The binder covers a largely helical surface on a DUF1127 domain-containing protein from Tropicimonas, where phenylalanines, isoleucines and valines lie among charged side chains. Every structure and binding effect described here is computed, not measured.

Target sequence: MSDLSSVNGSVSSSVFDVVRDVFGRIIDAFGAVETGVRRRNAYLELSQMSDEELADRGLTRVDIVSYVFDKVH

Starting binder, a 90-residue miniprotein: SDEIEALIMFLASLRQAPAAVARPIPSPKTMKKVMMILAEALAKFFDDEDVKEYKKEVEEAEEDDDAMEKLAKKMKKLMKRLQEKLDELQ

Backbone model:
Amino acid sequence: MSDLSSVNGSVSSSVFDVVRDVFGRIIDAFGAVETGVRRRNAYLELSQMSDEELADRGLTRVDIVSYVFDKVH
Amino acid sequence: SDEIEALIMFLASLRQAPAAVARPIPSPKTMKKVMMILAEALAKFFDDEDVKEYKKEVEEAEEDDDAMEKLAKKMKKLMKRLQEKLDELQ
Repeated sequence: MSDLSSVNGSVSSSVFDVVRDVFGRIIDAFGAVETGVRRRNAYLELSQMSDEELADRGLTRVDIVSYVFDKVH
Repeated sequence: SDEIEALIMFLASLRQAPAAVARPIPSPKTMKKVMMILAEALAKFFDDEDVKEYKKEVEEAEEDDDAMEKLAKKMKKLMKRLQEKLDELQ
């Protein structure tokens, strides 16, 4: 009984921790997809602007990629 | 085995570097394949109507970026709710 109880508790806790970690990794991975799509959309919007429109926002065309990465989450 | 490896590589590629916007988002075809693998695995572990509905939504989804983004958002929410279920079983 004590051996069975000890083993059962240890195995259950270990397996649960692994499953929880895998779930967290999956949640984070799909969150990264969400962020990636938001950044792609922001890039497309800014890249379609004229040089004057970009300048009005304090940007140059060279700045678009770094701006999106730094400001879009 | 090959399916599991594809899933691992996909997850690793998504987590490695949120560097530049130009970082490639996985293709819609790859995303749909991964989502189907995950939905099928979840259906084996959970008798849950949302999982069954999600699996159907993935099967029927168009292979384009907008559809895949929507399903990725739903997968994230579904996984969070299922994680709460696991915590309740302790």

Each mutant is made from the baseline, the best design so far, and compared with it. Swaps always refer to binder residues.

## Mutant 1

Glu69→Ala and Leu86→Ile both fall in binder helix 5. Glu69 touches target Val37 near the like-charged Glu34, while Leu86 rests on target Phe16 and Phe23. The model predicts improved binding, and this mutant becomes the baseline. Both new residues keep those packing partners, and binder Asp66 gains a hydrogen bond to target Asn41. Relief of charge repulsion may help, though the swaps are not tested separately.

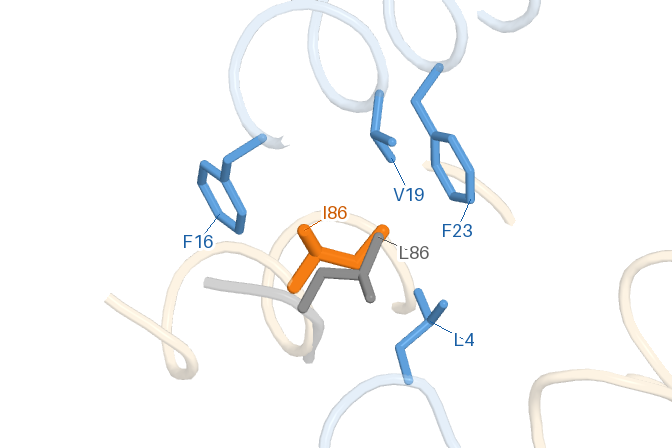
Leu86→Ile near target Phe16 and Phe23, with the old binder laid onto the new pose; in close-ups the old side chain is gray, the new one orange and target residues blue. Here and below, any dashes link polar atoms that lie close in one sampled model; some don't hold up in repeat predictions, and the text doesn't count them.

## Mutant 2

Leu38→Asp replaces a helix 3 residue that packs against target Ile26 and Phe30. Predicted binding trails the baseline by far, and the model cannot place the binder reliably. Burying a carboxylate against nonpolar side chains probably costs hydration with nothing in return.

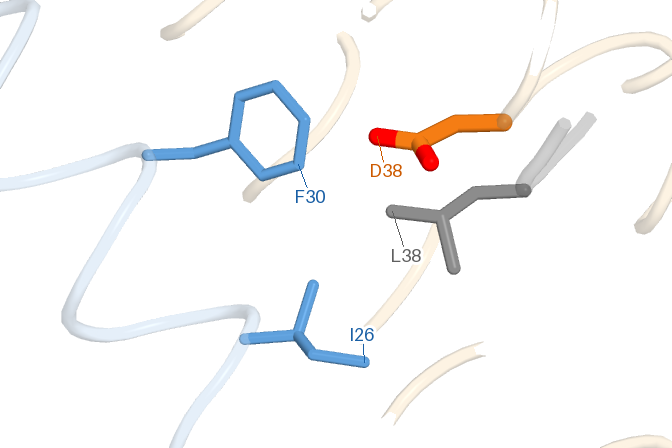
Leu38→Asp beside target Ile26 and Phe30.

## Mutant 3

Phe45→Met changes a helix 3 contact with target Leu4, and Ala72→Ser a helix 5 contact with target Phe30 and Val33. Owing to the pair, the modelled complex weakens. Met45 finds no lasting partner and Ser72 keeps only Phe30, so lost nonpolar contact at either site could be responsible.

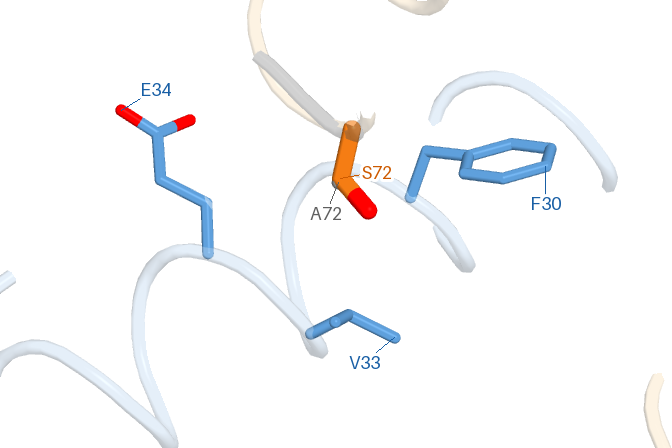
Ala72→Ser near target Phe30, Val33 and Glu34.

## Mutant 4

Phe10→Met, in helix 1, removes a ring lying on target Ala29 and Val33. It comes with Ala72→Ser, at the contact with target Phe30 and Val33. The model predicts severely impaired binding and offers no dependable pose. Disturbing two neighbors of target Val33 together may loosen that patch.

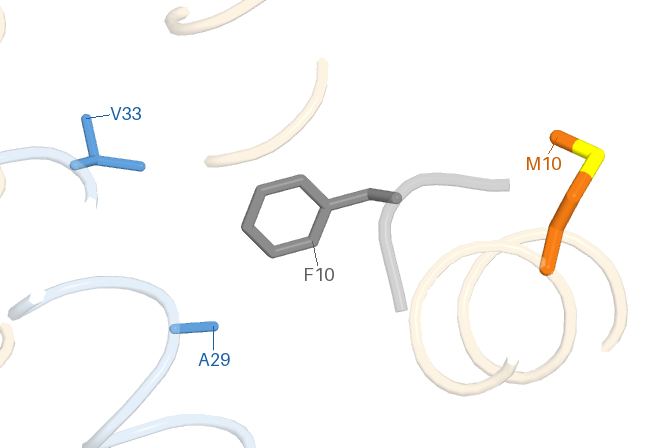
Phe10→Met near target Ala29 and Val33, with the mutant laid onto the earlier pose.

## Mutant 5

Gln83→Lys alters a helix 5 residue that touches target Phe23 and hydrogen-bonds to the backbone of target Arg20. Predicted binding resembles that of the baseline, which stays. Lys83 packs on both residues without the hydrogen bond, while binder Gln90 forms one to Arg20, perhaps compensating.

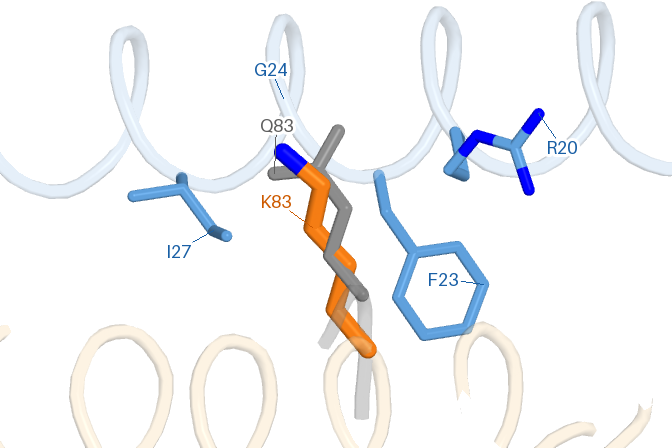
Gln83→Lys near target Arg20, Phe23 and Ile27.

## Mutant 6

Ile25→Leu reshapes a loop residue lying on target Gly36 and Val37. The modelled complex holds about as well as before, and the swap is not kept. Leucine, equally large and nonpolar, covers the same residues, although binder Met31 loses touch with target Phe30.

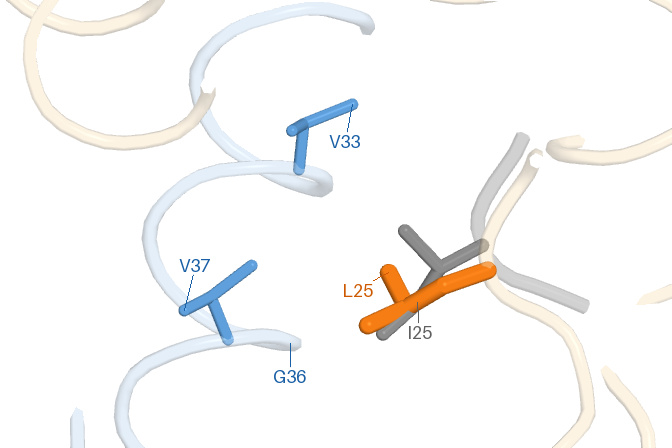
Ile25→Leu beside target Gly36 and Val37.

## Mutant 7

Leu14→Asn replaces a helix 1 contact with target Ala29, and Met31→Arg a helix 3 contact with target Phe30 and Val33. The model predicts impaired binding and leaves the pose uncertain. Both swaps bring polar groups to a nonpolar surface, a plausible cost at either site.

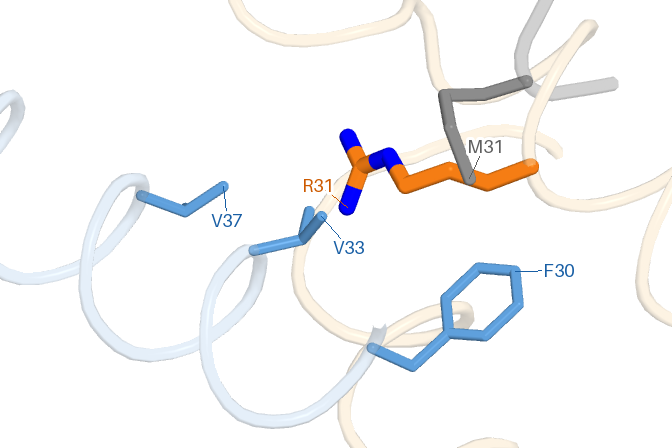
Met31→Arg near target Phe30, Val33 and Val37.

## Mutant 8

Ala69→Lys and Met75→Phe change helix 5 residues resting on target Val37 and Phe30, respectively. Computed binding falls far behind the baseline, and no convincing arrangement emerges. A charge may suit Val37 poorly, or a rigid ring may not fit where flexible methionine does.

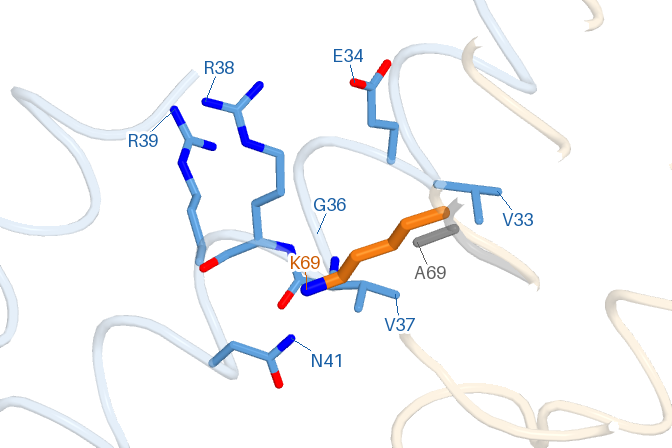
Ala69→Lys near target Glu34, Val37 and Arg38, with the mutant laid onto the earlier pose.

## Mutant 9

Ile25→Glu puts an acid in the loop over target Gly36 and Val37. Gln83→Ala trims the side chain that meets target Phe23 and the Arg20 backbone. With these swaps the predicted complex weakens, and its geometry is unresolved. Each plausibly gives up useful nonpolar packing.

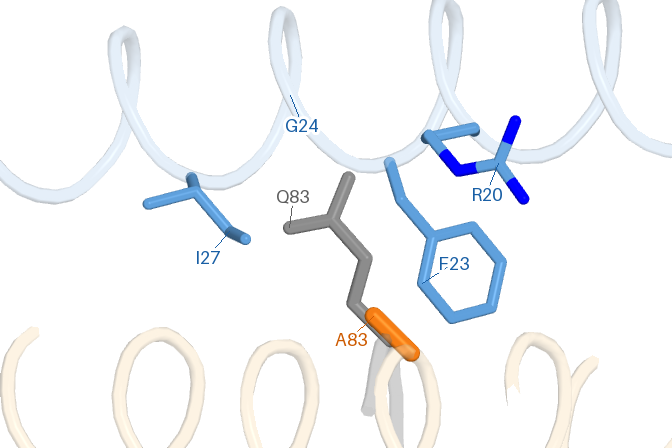
Gln83→Ala near target Arg20, Phe23 and Ile27.

## Mutant 10

This mutant combines Ile25→Ala, Asp65→Asn, Ala69→Asp and Met75→Tyr. The first three old residues all touch target Val37. Ile25 also meets target Gly36, Asp65 packs and forms a salt bridge with target Arg40, and Met75 lies on target Phe30. The model predicts greatly impaired binding, with no trustworthy pose. Returning an acid near target Glu34 is one possible cause among several.

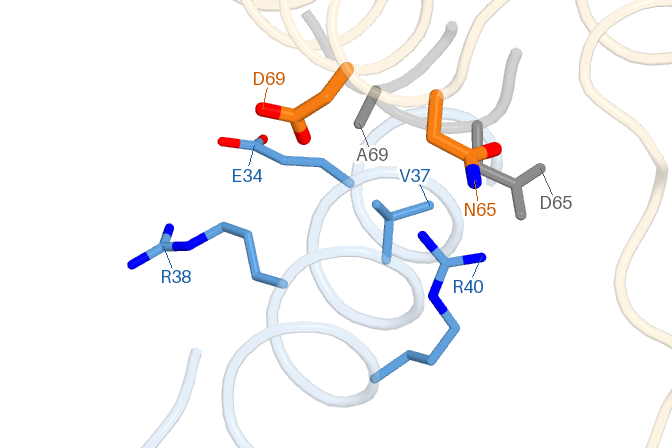
Ala69→Asp and Asp65→Asn near target Glu34, Val37 and Arg40, with the mutant laid onto the earlier pose.

## Mutant 11

Ala69→Phe enlarges the small helix 5 side chain on target Val37. Predicted binding surpasses the baseline, and the swap is carried forward. The ring reaches both target Glu34 and Val37, probably burying more surface without adding charge. Binder Ile25 and Leu42 gain contacts with target Arg40 and Phe23, respectively, while others lapse, including the hydrogen bond to target Asn41.

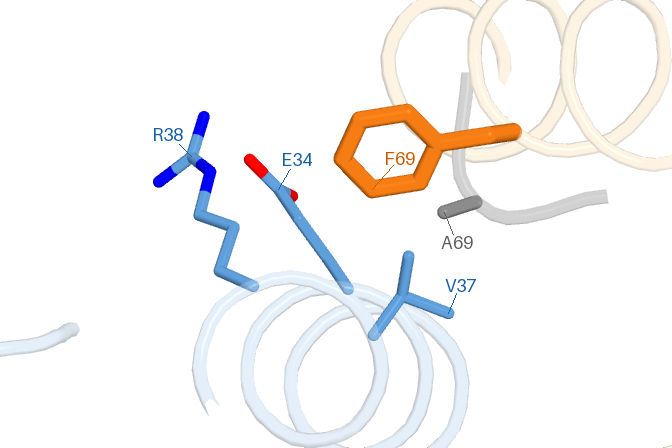
Ala69→Phe beside target Glu34, Val37 and Arg38.

## Mutant 12

Leu11→Ala shortens a helix 1 residue with no consistent target partner. Gln83→Lys again replaces the contact with target Arg20 and Phe23. Owing to the pair, the modelled complex strengthens, giving a new baseline. Ala11 meets target Ala29, and Lys83 extends to target Ile27. Binder Leu7 gains target Ala29 and Phe30, while binder Leu14 moves from Ala29 to Ala32. Alanine may let helix 1 settle closer, but its contribution is not isolated on this baseline.

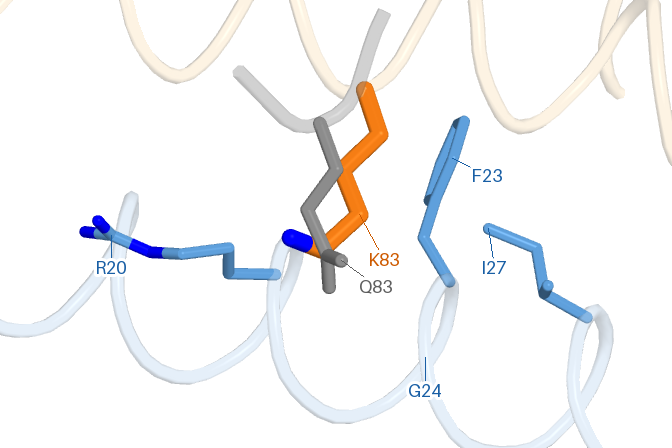
Gln83→Lys near target Arg20, Phe23 and Ile27.

## Mutant 13

Ile25→Leu returns, with the loop isoleucine now touching target Gly36, Val37 and Arg40. The model predicts essentially unaltered binding, so isoleucine stays. Leucine keeps all three contacts, and binder Ile4 picks up target Ile26. The site seems indifferent to where the side chain branches.

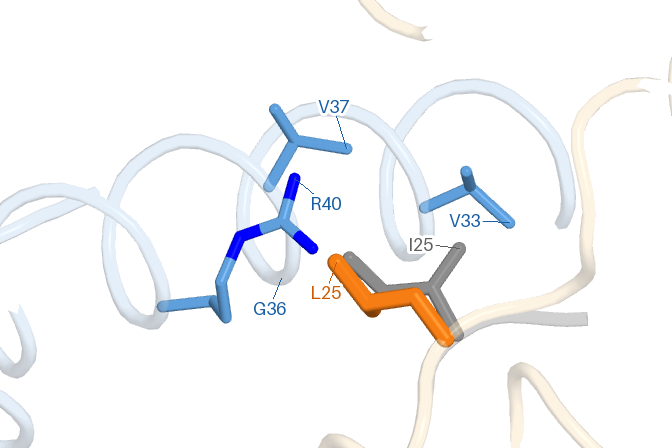
Ile25→Leu beside target Gly36, Val37 and Arg40.

## Mutant 14

Ala11→Leu enlarges the helix 1 contact with target Ala29, and Phe45→Met changes a helix 3 residue currently without a regular partner. Computed binding resembles the baseline, and neither swap is kept. Leu11 disengages and binder Leu7 and Leu14 lose contacts, but Met45 reaches target Phe23 and binder Pro26 meets target Val33. These changes may cancel.

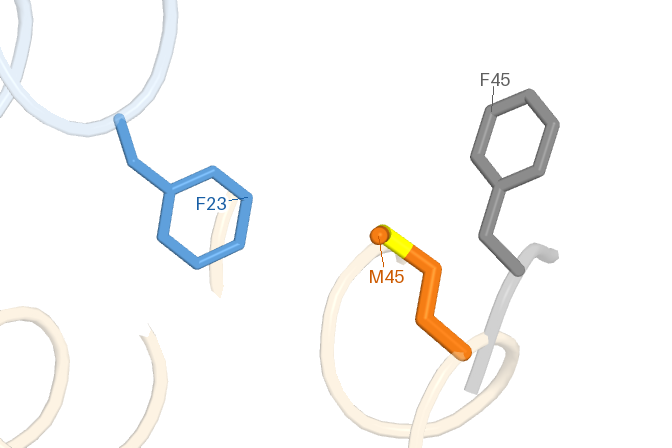
Phe45→Met beside target Phe23.

## Mutant 15

Phe10→Tyr adds a hydroxyl to the ring on target Ala32 and Val33, while Asp65→Phe removes the helix 5 salt bridge to target Arg40. The predicted complex is about as stable as before, so the baseline stands. In a shifted pose, Tyr10 keeps Val33 and Phe65 covers target Val33 and Val37. New packing may offset the lost ion pair.

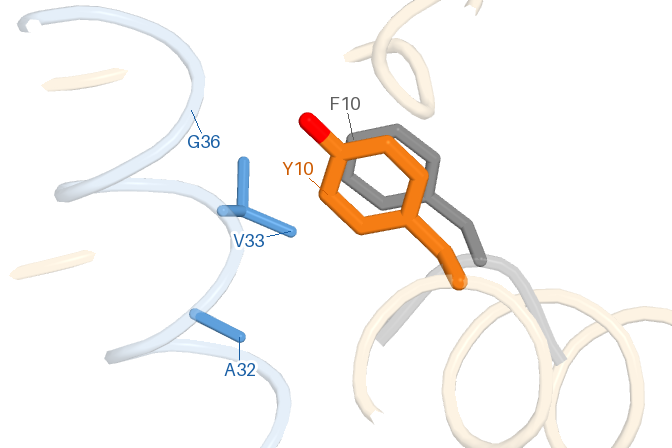
Phe10→Tyr near target Ala32, Val33 and Gly36.

## Mutant 16

Phe69→Glu replaces the ring on target Glu34 and Val37, and Met79→Ile changes a helix 5 contact with target Phe23, Ile26 and Ile27. The model predicts sharply impaired binding. The pose shifts, Ile79 misses Ile26, and binder Leu7 and Phe10 lose contacts. Glu69 lies against target Glu34, so repulsion is a likely contributor, though isoleucine's shorter reach may also matter.

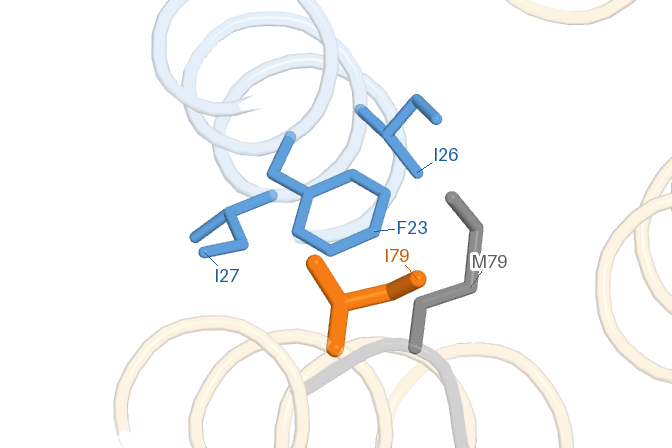
Met79→Ile beside target Phe23, Ile26 and Ile27.

## Mutant 17

Leu14→Ala, Ala22→Leu, Asp65→Lys and Ala72→Ser come together. Leu14 touches target Ala32, Ala22 in helix 2 has no stable partner, Asp65 pairs with target Arg40, and Ala72 meets target Phe30. Predicted binding exceeds the baseline, and all four swaps are kept.

The pose shifts. Leu22 packs on target Tyr43 and Val65, Lys65 lies on target Val37, and Ser72 retains Phe30. Backbone hydrogen bonds link Ala14 with target Arg39, and binder Val21 and Leu22 with target Arg40. This anchoring may outweigh the lost salt bridge and some lost packing, but no single swap can be credited.

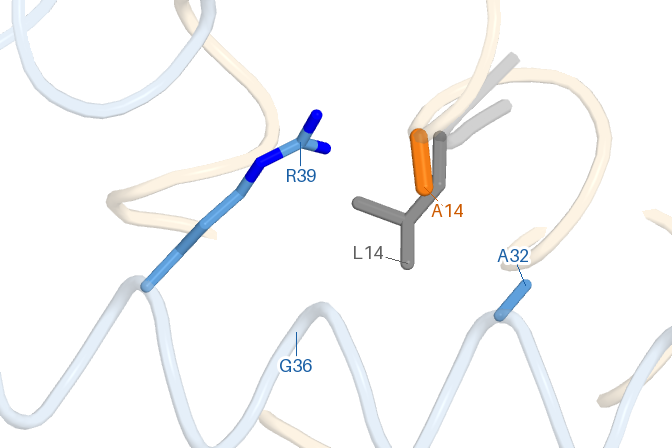
Leu14→Ala near target Ala32, Gly36 and Arg39.

## Mutant 18

Met31→Tyr puts a ring in helix 3 where methionine touches target Phe30. Owing to this swap, the modelled complex weakens. Yet Tyr31 keeps Phe30 and adds target Val33, so the contacts do not explain the loss. The site may prefer a flexible, wholly nonpolar side chain.

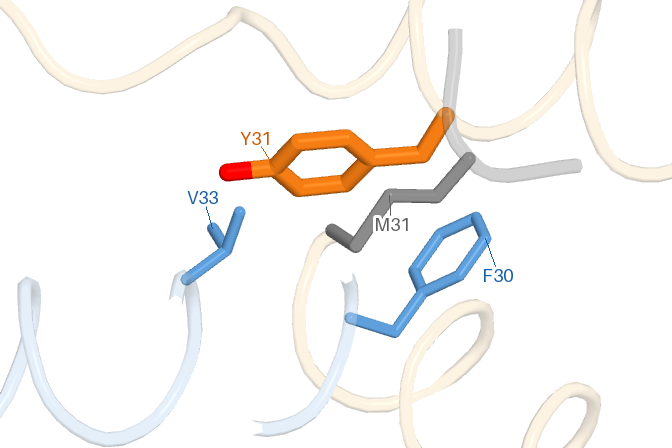
Met31→Tyr beside target Phe30 and Val33.

## Mutant 19

Ala19→Val and Leu22→Trp fall in helix 2, and Met35→Tyr and Lys44→Tyr in helix 3. Ala19 grazes target Val65, while Leu22 engages target Arg40, Tyr43 and Val65. Met35 rests on target Phe30, and Lys44 brushes target Val7. The model predicts much poorer binding and settles on no reliable pose. Four bulkier side chains may crowd the interface.

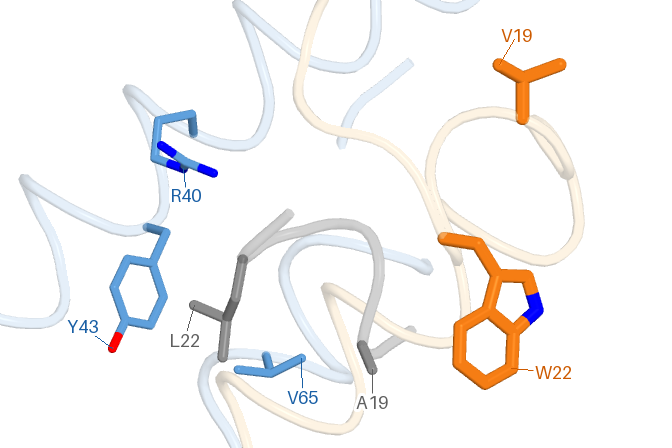
Leu22→Trp and Ala19→Val near target Arg40, Tyr43 and Val65, with the mutant laid onto the earlier pose.

## What the target wants

The best design is mutant 17, with a confidently modelled interface and far better predicted binding than the start. It carries Leu11→Ala, Leu14→Ala, Ala22→Leu, Asp65→Lys, Glu69→Phe, Ala72→Ser, Gln83→Lys and Leu86→Ile.

Final binder: SDEIEALIMFAASARQAPAAVLRPIPSPKTMKKVMMILAEALAKFFDDEDVKEYKKEVEEAEEDKDAMFKLSKKMKKLMKRLKEKIDELQ

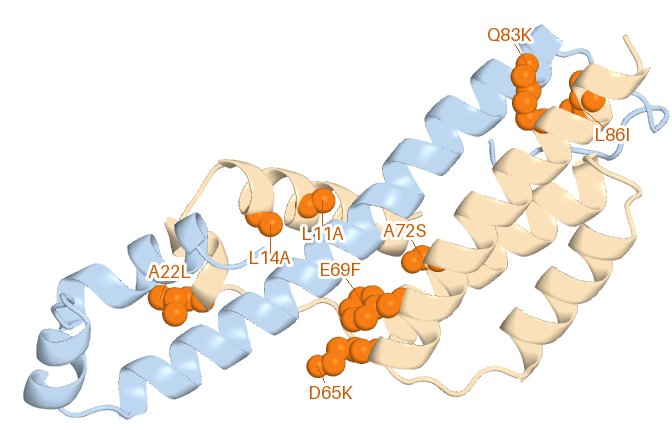
The final complex, with the target pale blue, the binder pale orange and side chains that differ from the start as orange spheres.

The predictions favor nonpolar cover along the target's hydrophobic face. Binder Leu7, Met31, Val34 and Met35 surround target Phe30. Binder Leu38, Leu42 and Met79 meet target Phe23, Met75 meets target Ile27, and Ile86 meets target Phe16. Over target Val37, the model favors phenylalanine at binder position 69 and accepts isoleucine or leucine at 25.

Further along, binder Val21 and Leu22 supply aliphatic packing on target Tyr43 and Val65 and backbone hydrogen bonds with target Arg40. Binder Lys73 and Lys83 form salt bridges with target Glu34 and Asp17, respectively, whereas the original bridge from position 65 appears dispensable.

The clearest swaps to avoid, by prediction, are aspartate at binder position 38 and tyrosine at 31. Charges at 25, 31 or 69 and rings at 22, 35 or 75 are also suspect, although those swaps are tested only in combination.